# Fitting a minibinder to a protein from plasmid pRGI00071

How can one small protein cover an oily patch while satisfying the polar groups around it? That is the problem at this site, where a helix rich in leucine and isoleucine lies beside an acidic loop and nearby strands. The target is encoded by plasmid pRGI00071 of an uncultured bacterium, and the binder has 81 residues. All structures and binding effects here are computed, and none is measured.

Target sequence: MNDSKDKLNSLINFLLALDEEEIFKEITFIDGAEGKYFVSNRGRVLSLTRNTPHILKPFICGNTGNNKGYEYVSICGKDRKINRLVALAFLPNPDGKPLVDHIDEDKHNNNLSNLQWLTPSENIRKHYRKAKQEE

Starting binder: PRTEILKEKLRLIRKIAGPADFADSVANHIRVATQRGYTEEAAIQAIVEVGWEGATEDERQFLLDSFRANGYDPDEAVAQL

Backbone model:
């Protein structure tokens, strides 16, 4: 069997059969990830490090309070927050805001439409406003 | 629109595979695109448009030769560039 041709055919089948609105972008902001890892506007991470295209299975890292409930994948030996990968690949950040917020508060919802860059003060104000509305 | 979504996916395939392997696989690109409901004509158009982006003369000619070797006529799509 021609493994090189089979690998390309698997990639073609995978990418062209995707949901019409799902787009993958290369992860260029992690050293060693170029050409190997891609992230979608739906929060999926594609790895080309094996013979066939592979979607990495997210895991939950719940051992720190601020990171509780976030979805992660392992890239180049480190656990990476999926919301952050999506935002870095897709969302302009001209003001250099450090936080990636889930607009609907669902940390499993890493769709691009549910993500925004925030400052710590904006994040605090958002949670304060939300808490008052729910009272 | 559907055609722009197809082109984005083809651009990623071309980026990952390189222009030669992208071009050598035109029959498979067309087969999978038509399985997704694109017309053959729309698939050929999208592949030509993506294959032309930043391509050398040799890469473009190889793409055209690959279409023709697989029984497809890319000429109308090239005329629309």
């Amino acid at each position: 069997m021609n493994d090189s041709k089979d690998k390309l055919n698997s990639l073609i089948n995978f990418l062209l059969a995707l949901d019409e609105e799902e787009i993958f972008k290369e992860i260029t902001f992690i050293d060693g990830a170029e050409g190997k890892y891609f992230v979608s506007n739906r929060g999926r991470v594609l790895s080309l490090t094996r013979n066939t295209p592979h979607i990495l299975k997210p895991f939950i890292c719940g051992n720190t309070g601020n990171n509780k409930g976030y979805e992660y994948v392992s890239i180049c030996g480190k656990d990476r927050k999926i919301n952050r990968l999506v935002a870095l690949a897709f969302l302009p950040n001209p003001d250099g805001k450090p936080l990636v917020d889930h607009i609907d508060e669902d940390k499993h919802n890493n769709n691009l439409s549910n993500l925004q860059w925030l400052t710590p003060s904006e994040n605090i104000r958002k949670h304060y406003r939300k808490a008052k509305q729910e009272e | 629109p559907r055609t722009e979504i197809l082109k984005e996916k083809l651009r990623l395939i071309r980026k990952i595979a390189g222009p030669a392997d992208f071009a050598d696989s035109v029959a498979n690109h067309i087969r999978v695109a038509t399985q997704r409901g694109y017309t053959e004509e729309a698939a050929i158009q999208a592949i030509v448009e993506v294959g032309w982006e930043g391509a050398t003369e040799d890469e473009r000619q190889f793409l055209l030769d690959s279409f023709r070797a697989n029984g497809y006529d890319p000429d109308e799509a090239v005329a629309q560039l």

Each step mutates the reference, meaning the best binder so far.

## Step 1. Position 13

Can p.Ile13Met out-bind the reference? No, it is predicted to fall short. Ile13, in the binder's first helix, nestles against target Ile12, Leu15 and Leu16. Methionine yields no reliable docking, which suggests that shape matters here as well as hydrophobicity.

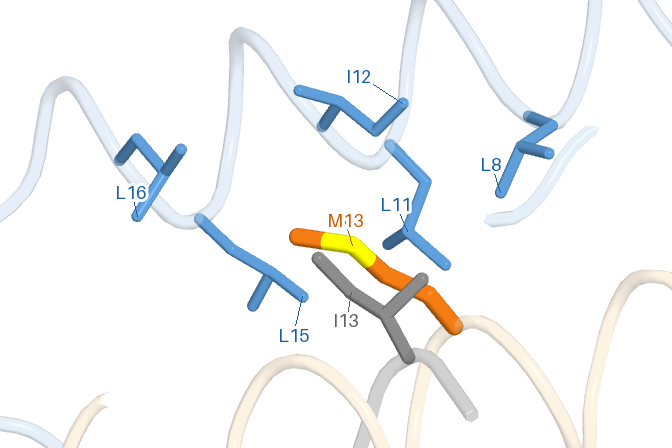
Binder p.Ile13Met near target Leu11, Ile12, Leu15 and Leu16, with the old side chain gray, the new one orange and target residues blue. Here and below, any dashes link polar atoms that lie close in one sampled model; the text follows the consensus of the predictions, so the two can differ.

## Step 2. Position 9

Would p.Lys9Leu be expected to raise or lower binding? Lower it, most likely. Lys9, in the first helix, lies against target Leu16 and hydrogen-bonds to the backbone of target Leu18 and Asp19. Leucine's side chain cannot make such bonds, which may explain why the variant cannot be placed with confidence.

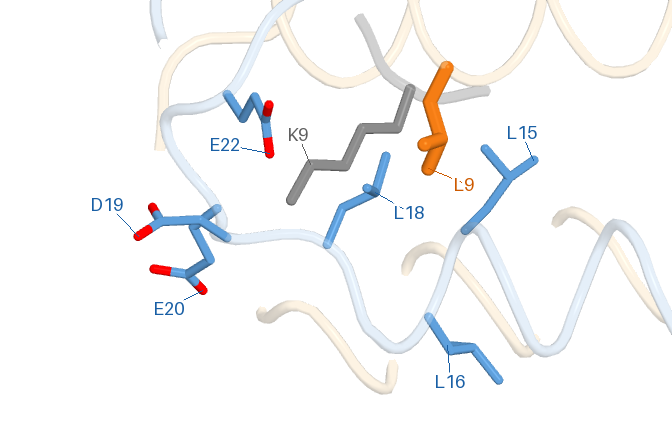
Binder p.Lys9Leu near target Leu16, Leu18 and Asp19.

## Step 3. Position 24

Does p.Asp24Glu compromise binding? No, predicted binding is about the same, and the reference stays. Asp24, in the second helix, forms a salt bridge with target Lys5. The longer glutamate makes no lasting contact, so that bridge seems dispensable.

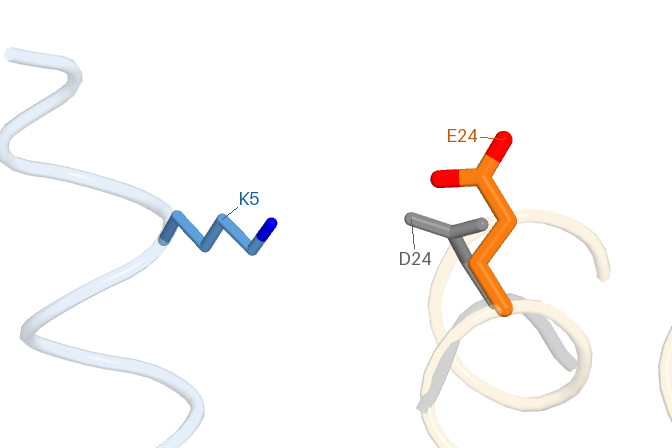
Binder p.Asp24Glu with target Lys5.

## Step 4. Position 32

Can p.Val32Trp bind more tightly than the reference? No, it is predicted to bind less well. Val32, in the second helix, rests against target Asn13 and Leu16. Tryptophan leaves the binding arrangement uncertain, perhaps because its ring is too bulky.

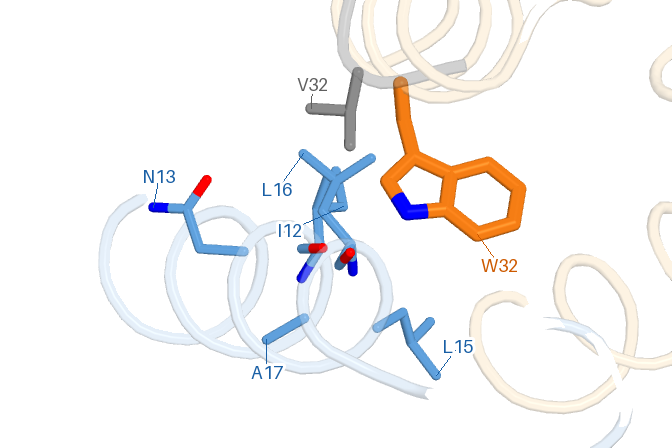
Binder p.Val32Trp near target Asn13 and Leu16.

## Step 5. Position 12

Would p.Leu12Val raise or lower predicted binding? Most likely lower it. Both side chains reach from the first helix to target Leu15 and Phe38, so the contacts alone do not explain the loss. The shorter valine may fill the space less completely.

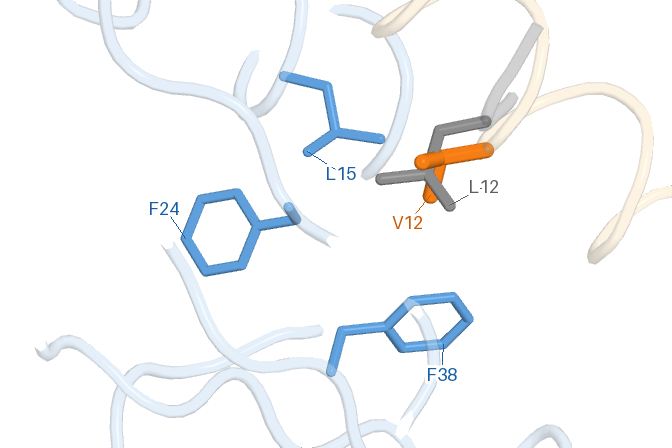
Binder p.Leu12Val near target Leu15, Phe24 and Phe38.

## Step 6. Position 15

Does p.Lys15Ile compromise binding? Yes, predicted binding suffers. Lys15, in the first helix, forms a salt bridge with target Glu26. Isoleucine gives up that charge pair and only grazes target Phe38, apparently a poor exchange.

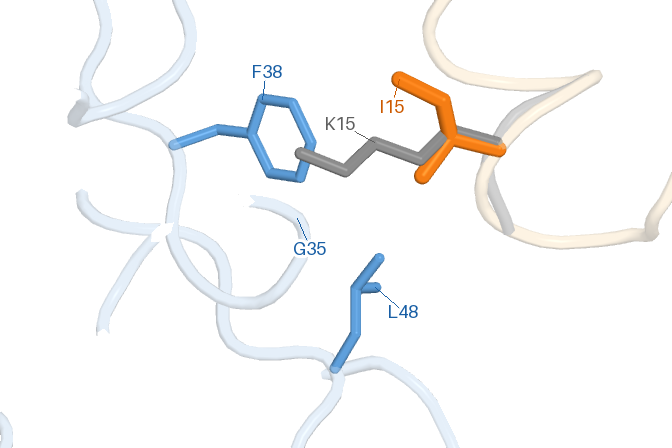
Binder p.Lys15Ile near target Gly35, Phe38 and Leu48, with the old binder overlaid on the new pose.

## Step 7. Position 9

Can p.Lys9Arg out-bind the reference? Yes, by a large predicted margin, and it becomes the new reference. Arginine keeps lysine's contacts, adds packing against target Leu18 and hydrogen-bonds to the backbone of target Glu22. Binder Arg36 also gains a bond to the backbone of target Ala17. Arginine's broad, charged tip plausibly suits the acidic loop because it can donate hydrogen bonds in several directions.

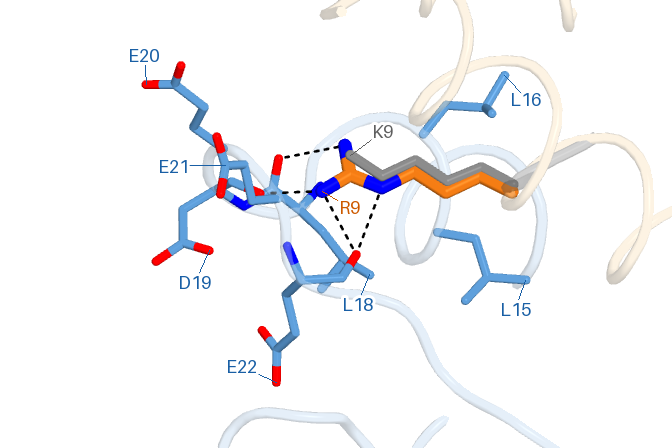
Binder p.Lys9Arg near target Leu16, Leu18, Asp19 and Glu22.

## Step 8. Position 29

Would p.His29Met be expected to raise or lower binding? Neither, most likely, so the reference stands. His29, in the second helix, touches target Ile12. Methionine reaches target Leu16 as well, but binder Asn28 loses contact with target Ile12, and the effects may cancel.

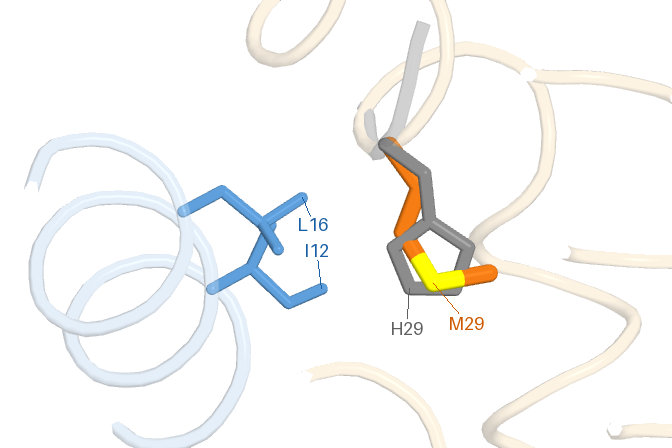
Binder p.His29Met with target Ile12 and Leu16.

## Step 9. Position 15

Does p.Lys15Leu compromise binding? Yes, it is predicted to weaken it. Leucine sits against target Glu26 but cannot reproduce lysine's salt bridge, and a new contact between binder Arg9 and target Glu20 does not make up the loss. Together with the isoleucine result, this suggests that the charge matters.

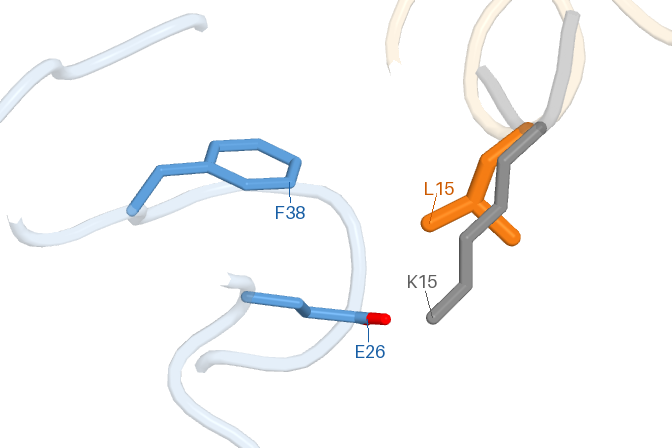
Binder p.Lys15Leu with target Glu26 and Phe38.

## Step 10. Position 36

Can p.Arg36Gln out-bind the reference? Yes, it is predicted to, and the mutation is carried forward. Arg36, in the second helix, lies against target Ala17 and hydrogen-bonds to the backbone of target Ala17 and Leu18. Glutamine keeps only the packing, so the contacts leave the gain unexplained.

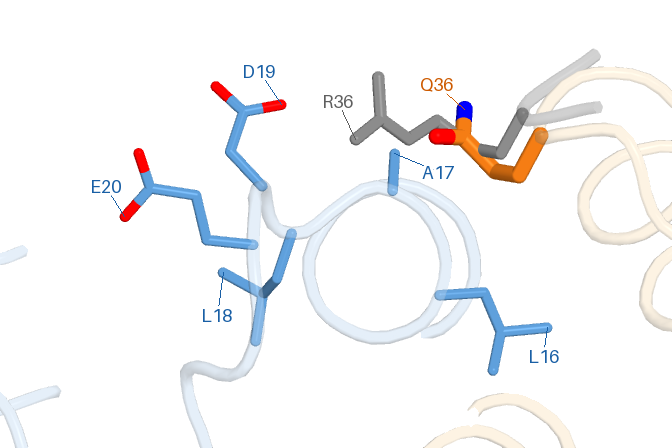
Binder p.Arg36Gln near target Leu16, Ala17 and Leu18.

## Step 11. Positions 21 and 32

Would p.Asp21Gly/p.Val32Ala raise or lower predicted binding? Lower it, most likely. Position 21, in the second helix, just brushes target Leu8 either way. Ala32 keeps valine's contact with target Leu16 but loses target Asn13, while binder Gln36 gains contact with target Leu16. Thinner packing or glycine's tendency to loosen a helix could be responsible; the pair cannot be separated.

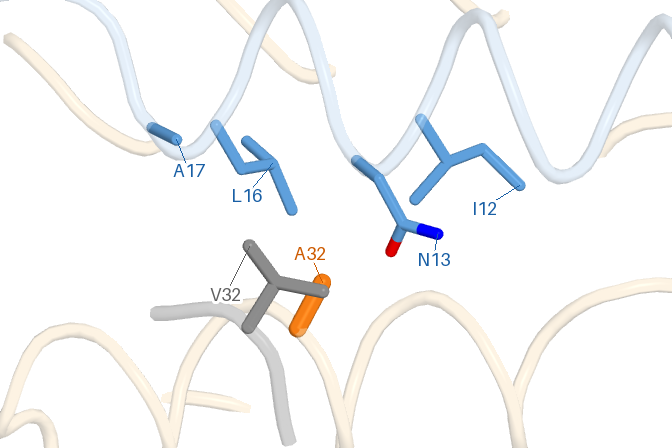
Binder p.Val32Ala near target Asn13 and Leu16.

## Step 12. Positions 8 and 9

Does p.Glu8Asp/p.Arg9Val compromise binding? Yes, the predicted loss is large, and no dependable complex emerges. In the reference, first-helix Glu8 only skims target Ile23, whereas Arg9 lies along target Leu15, Leu16 and Leu18 and bonds to the loop backbone. Valine's lack of reach and polarity is the likelier cause, though Asp8 may contribute.

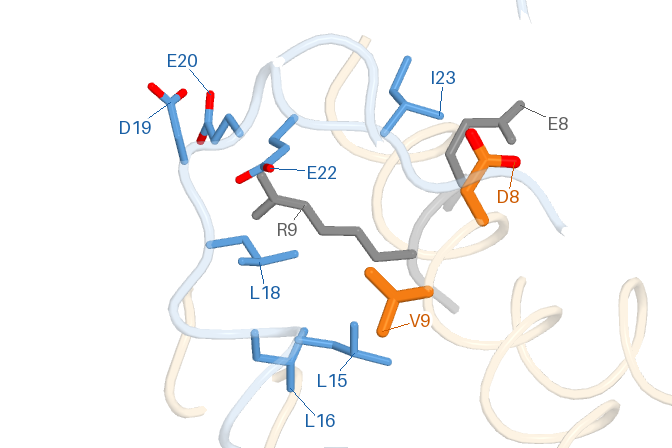
Binder p.Glu8Asp/p.Arg9Val near target Leu18, Glu20, Glu22 and Ile23.

## Step 13. Positions 9 and 10

Can p.Arg9Gln/p.Leu10Ile out-bind the reference? No, it falls short in the prediction. Gln9 still touches target Leu15 and Leu16, but trades arginine's bonds to the loop for a bond to the backbone of target Leu15. Next door, Ile10 hardly reaches target Leu16, which Leu10 packed against. Either mutation could account for the decline, which comes despite new packing by binder Ile13, His29 and Val32.

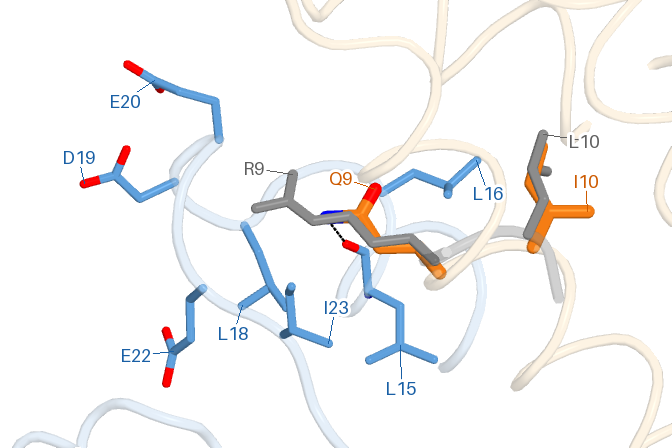
Binder p.Arg9Gln/p.Leu10Ile near target Leu15, Leu16, Leu18 and Glu22.

## Step 14. Positions 9 and 29

Would p.Arg9Tyr/p.His29Tyr be expected to raise or lower binding? Lower it sharply, with no trustworthy docking. The reference has Arg9 bonded to the target's loop and His29 against target Ile12. A rigid, neutral ring probably cannot stand in for arginine, but Tyr29 may share the blame.

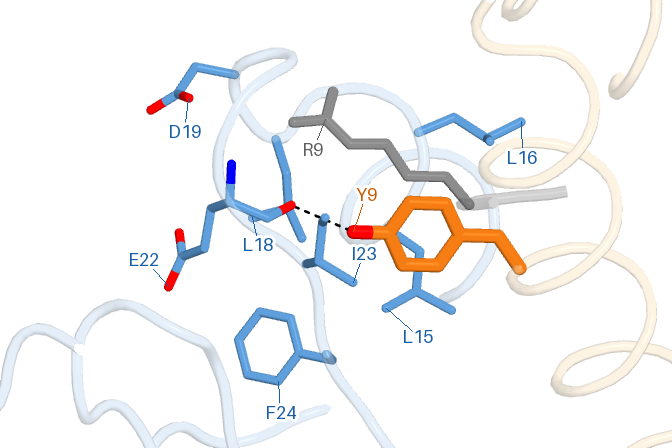
Binder p.Arg9Tyr near target Leu15, Leu16, Leu18 and Glu22.

## Step 15. Position 13

Does p.Ile13Trp compromise binding? Yes, severely, according to the prediction. Tryptophan keeps target Ile12 and Leu15 and reaches target Leu8 and Leu11, but loses target Leu16 as the binder shifts. Binder Ile5 gains target Ile23, yet Arg9 and Leu10 both leave target Leu16, and Arg9 loses its bond to the backbone of target Leu18. As with methionine, a poor match in shape seems likely.

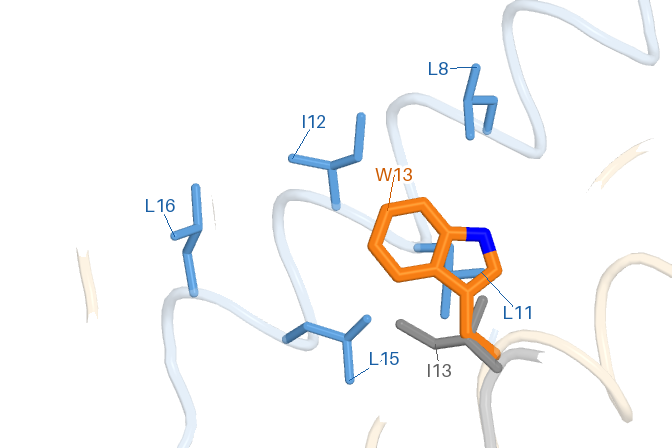
Binder p.Ile13Trp near target Leu8, Leu11, Ile12, Leu15 and Leu16.

## Step 16. Positions 2 and 28

Can p.Arg2Asn/p.Asn28Glu out-bind the reference? Yes, in the prediction it can, and both mutations are kept. Arg2, in a loop, has no persistent contact in the reference, and Asn2 only brushes target Glu21. In the second helix, Asn28 hydrogen-bonds to target Asn9, whereas the longer Glu28 lies against target Asn9 and Ile12 and bonds to target Asn13. Binder Ile5 also gains target Ile23. Glutamate's reach may help, but neither mutation is tested alone.

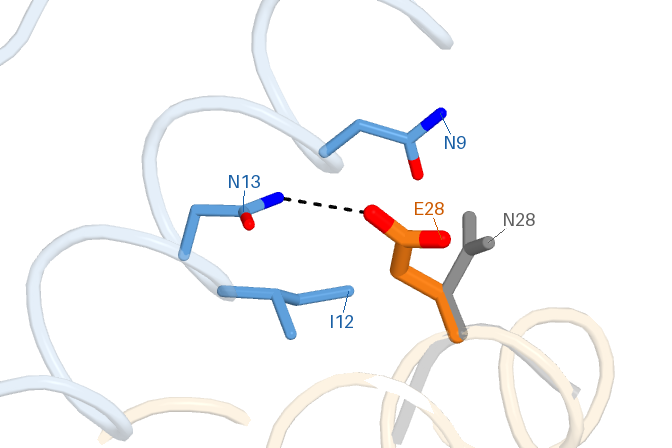
Binder p.Asn28Glu with target Asn9, Ile12 and Asn13.

## Step 17. Position 36

Would p.Gln36Ile raise or lower predicted binding? Lower it greatly. Isoleucine touches target Ala17 just as glutamine does, and binder Arg9 even gains a bond to the backbone of target Leu16. These contacts do not account for the drop.

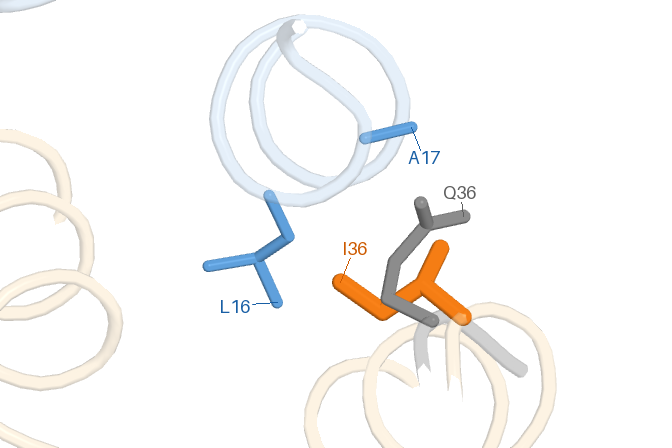
Binder p.Gln36Ile with target Leu16 and Ala17.

## What this target wants

The best design overall carries p.Arg2Asn/p.Lys9Arg/p.Asn28Glu/p.Arg36Gln. It is predicted to bind far better than the starting binder, with a confidently modelled interface.

Final binder: PNTEILKERLRLIRKIAGPADFADSVAEHIRVATQQGYTEEAAIQAIVEVGWEGATEDERQFLLDSFRANGYDPDEAVAQL

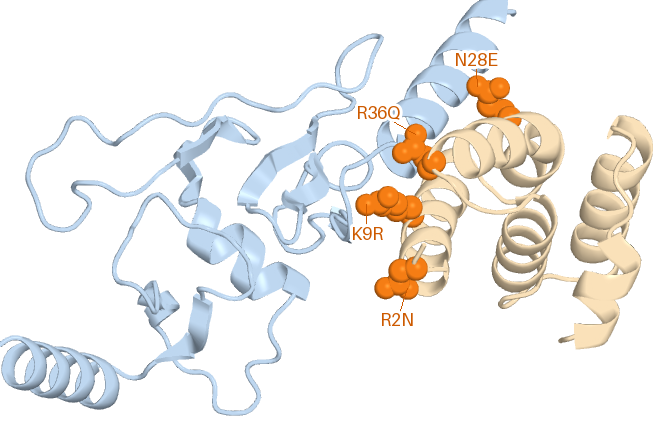
The final complex, with the target pale blue, the binder pale orange and side chains that differ from the start as orange spheres.

The predictions favor a closely fitted hydrophobic center. Binder Leu10, Ile13 and Val32 gather around target Leu16, with Ile13 also meeting target Ile12 and Leu15. Binder Leu12 and the untested Ile16 extend the patch to target Phe38.

Around that center, they favor particular polar side chains: above all arginine at binder position 9, bonding to the backbone of the acidic loop, and lysine at 15, pairing with target Glu26. Glutamine is the preferred residue of those tried at 36. Glu28, introduced alongside Asn2, joins binder Arg31 in bonding to target Asn13. Positions 24 and 29 tolerate glutamate and methionine, respectively.

The predictions argue against tryptophan at binder position 13 or 32, methionine at 13, valine at 12, and the hydrophobic replacements tried at 9, 15 and 36. They also caution against judging a design by added contacts alone.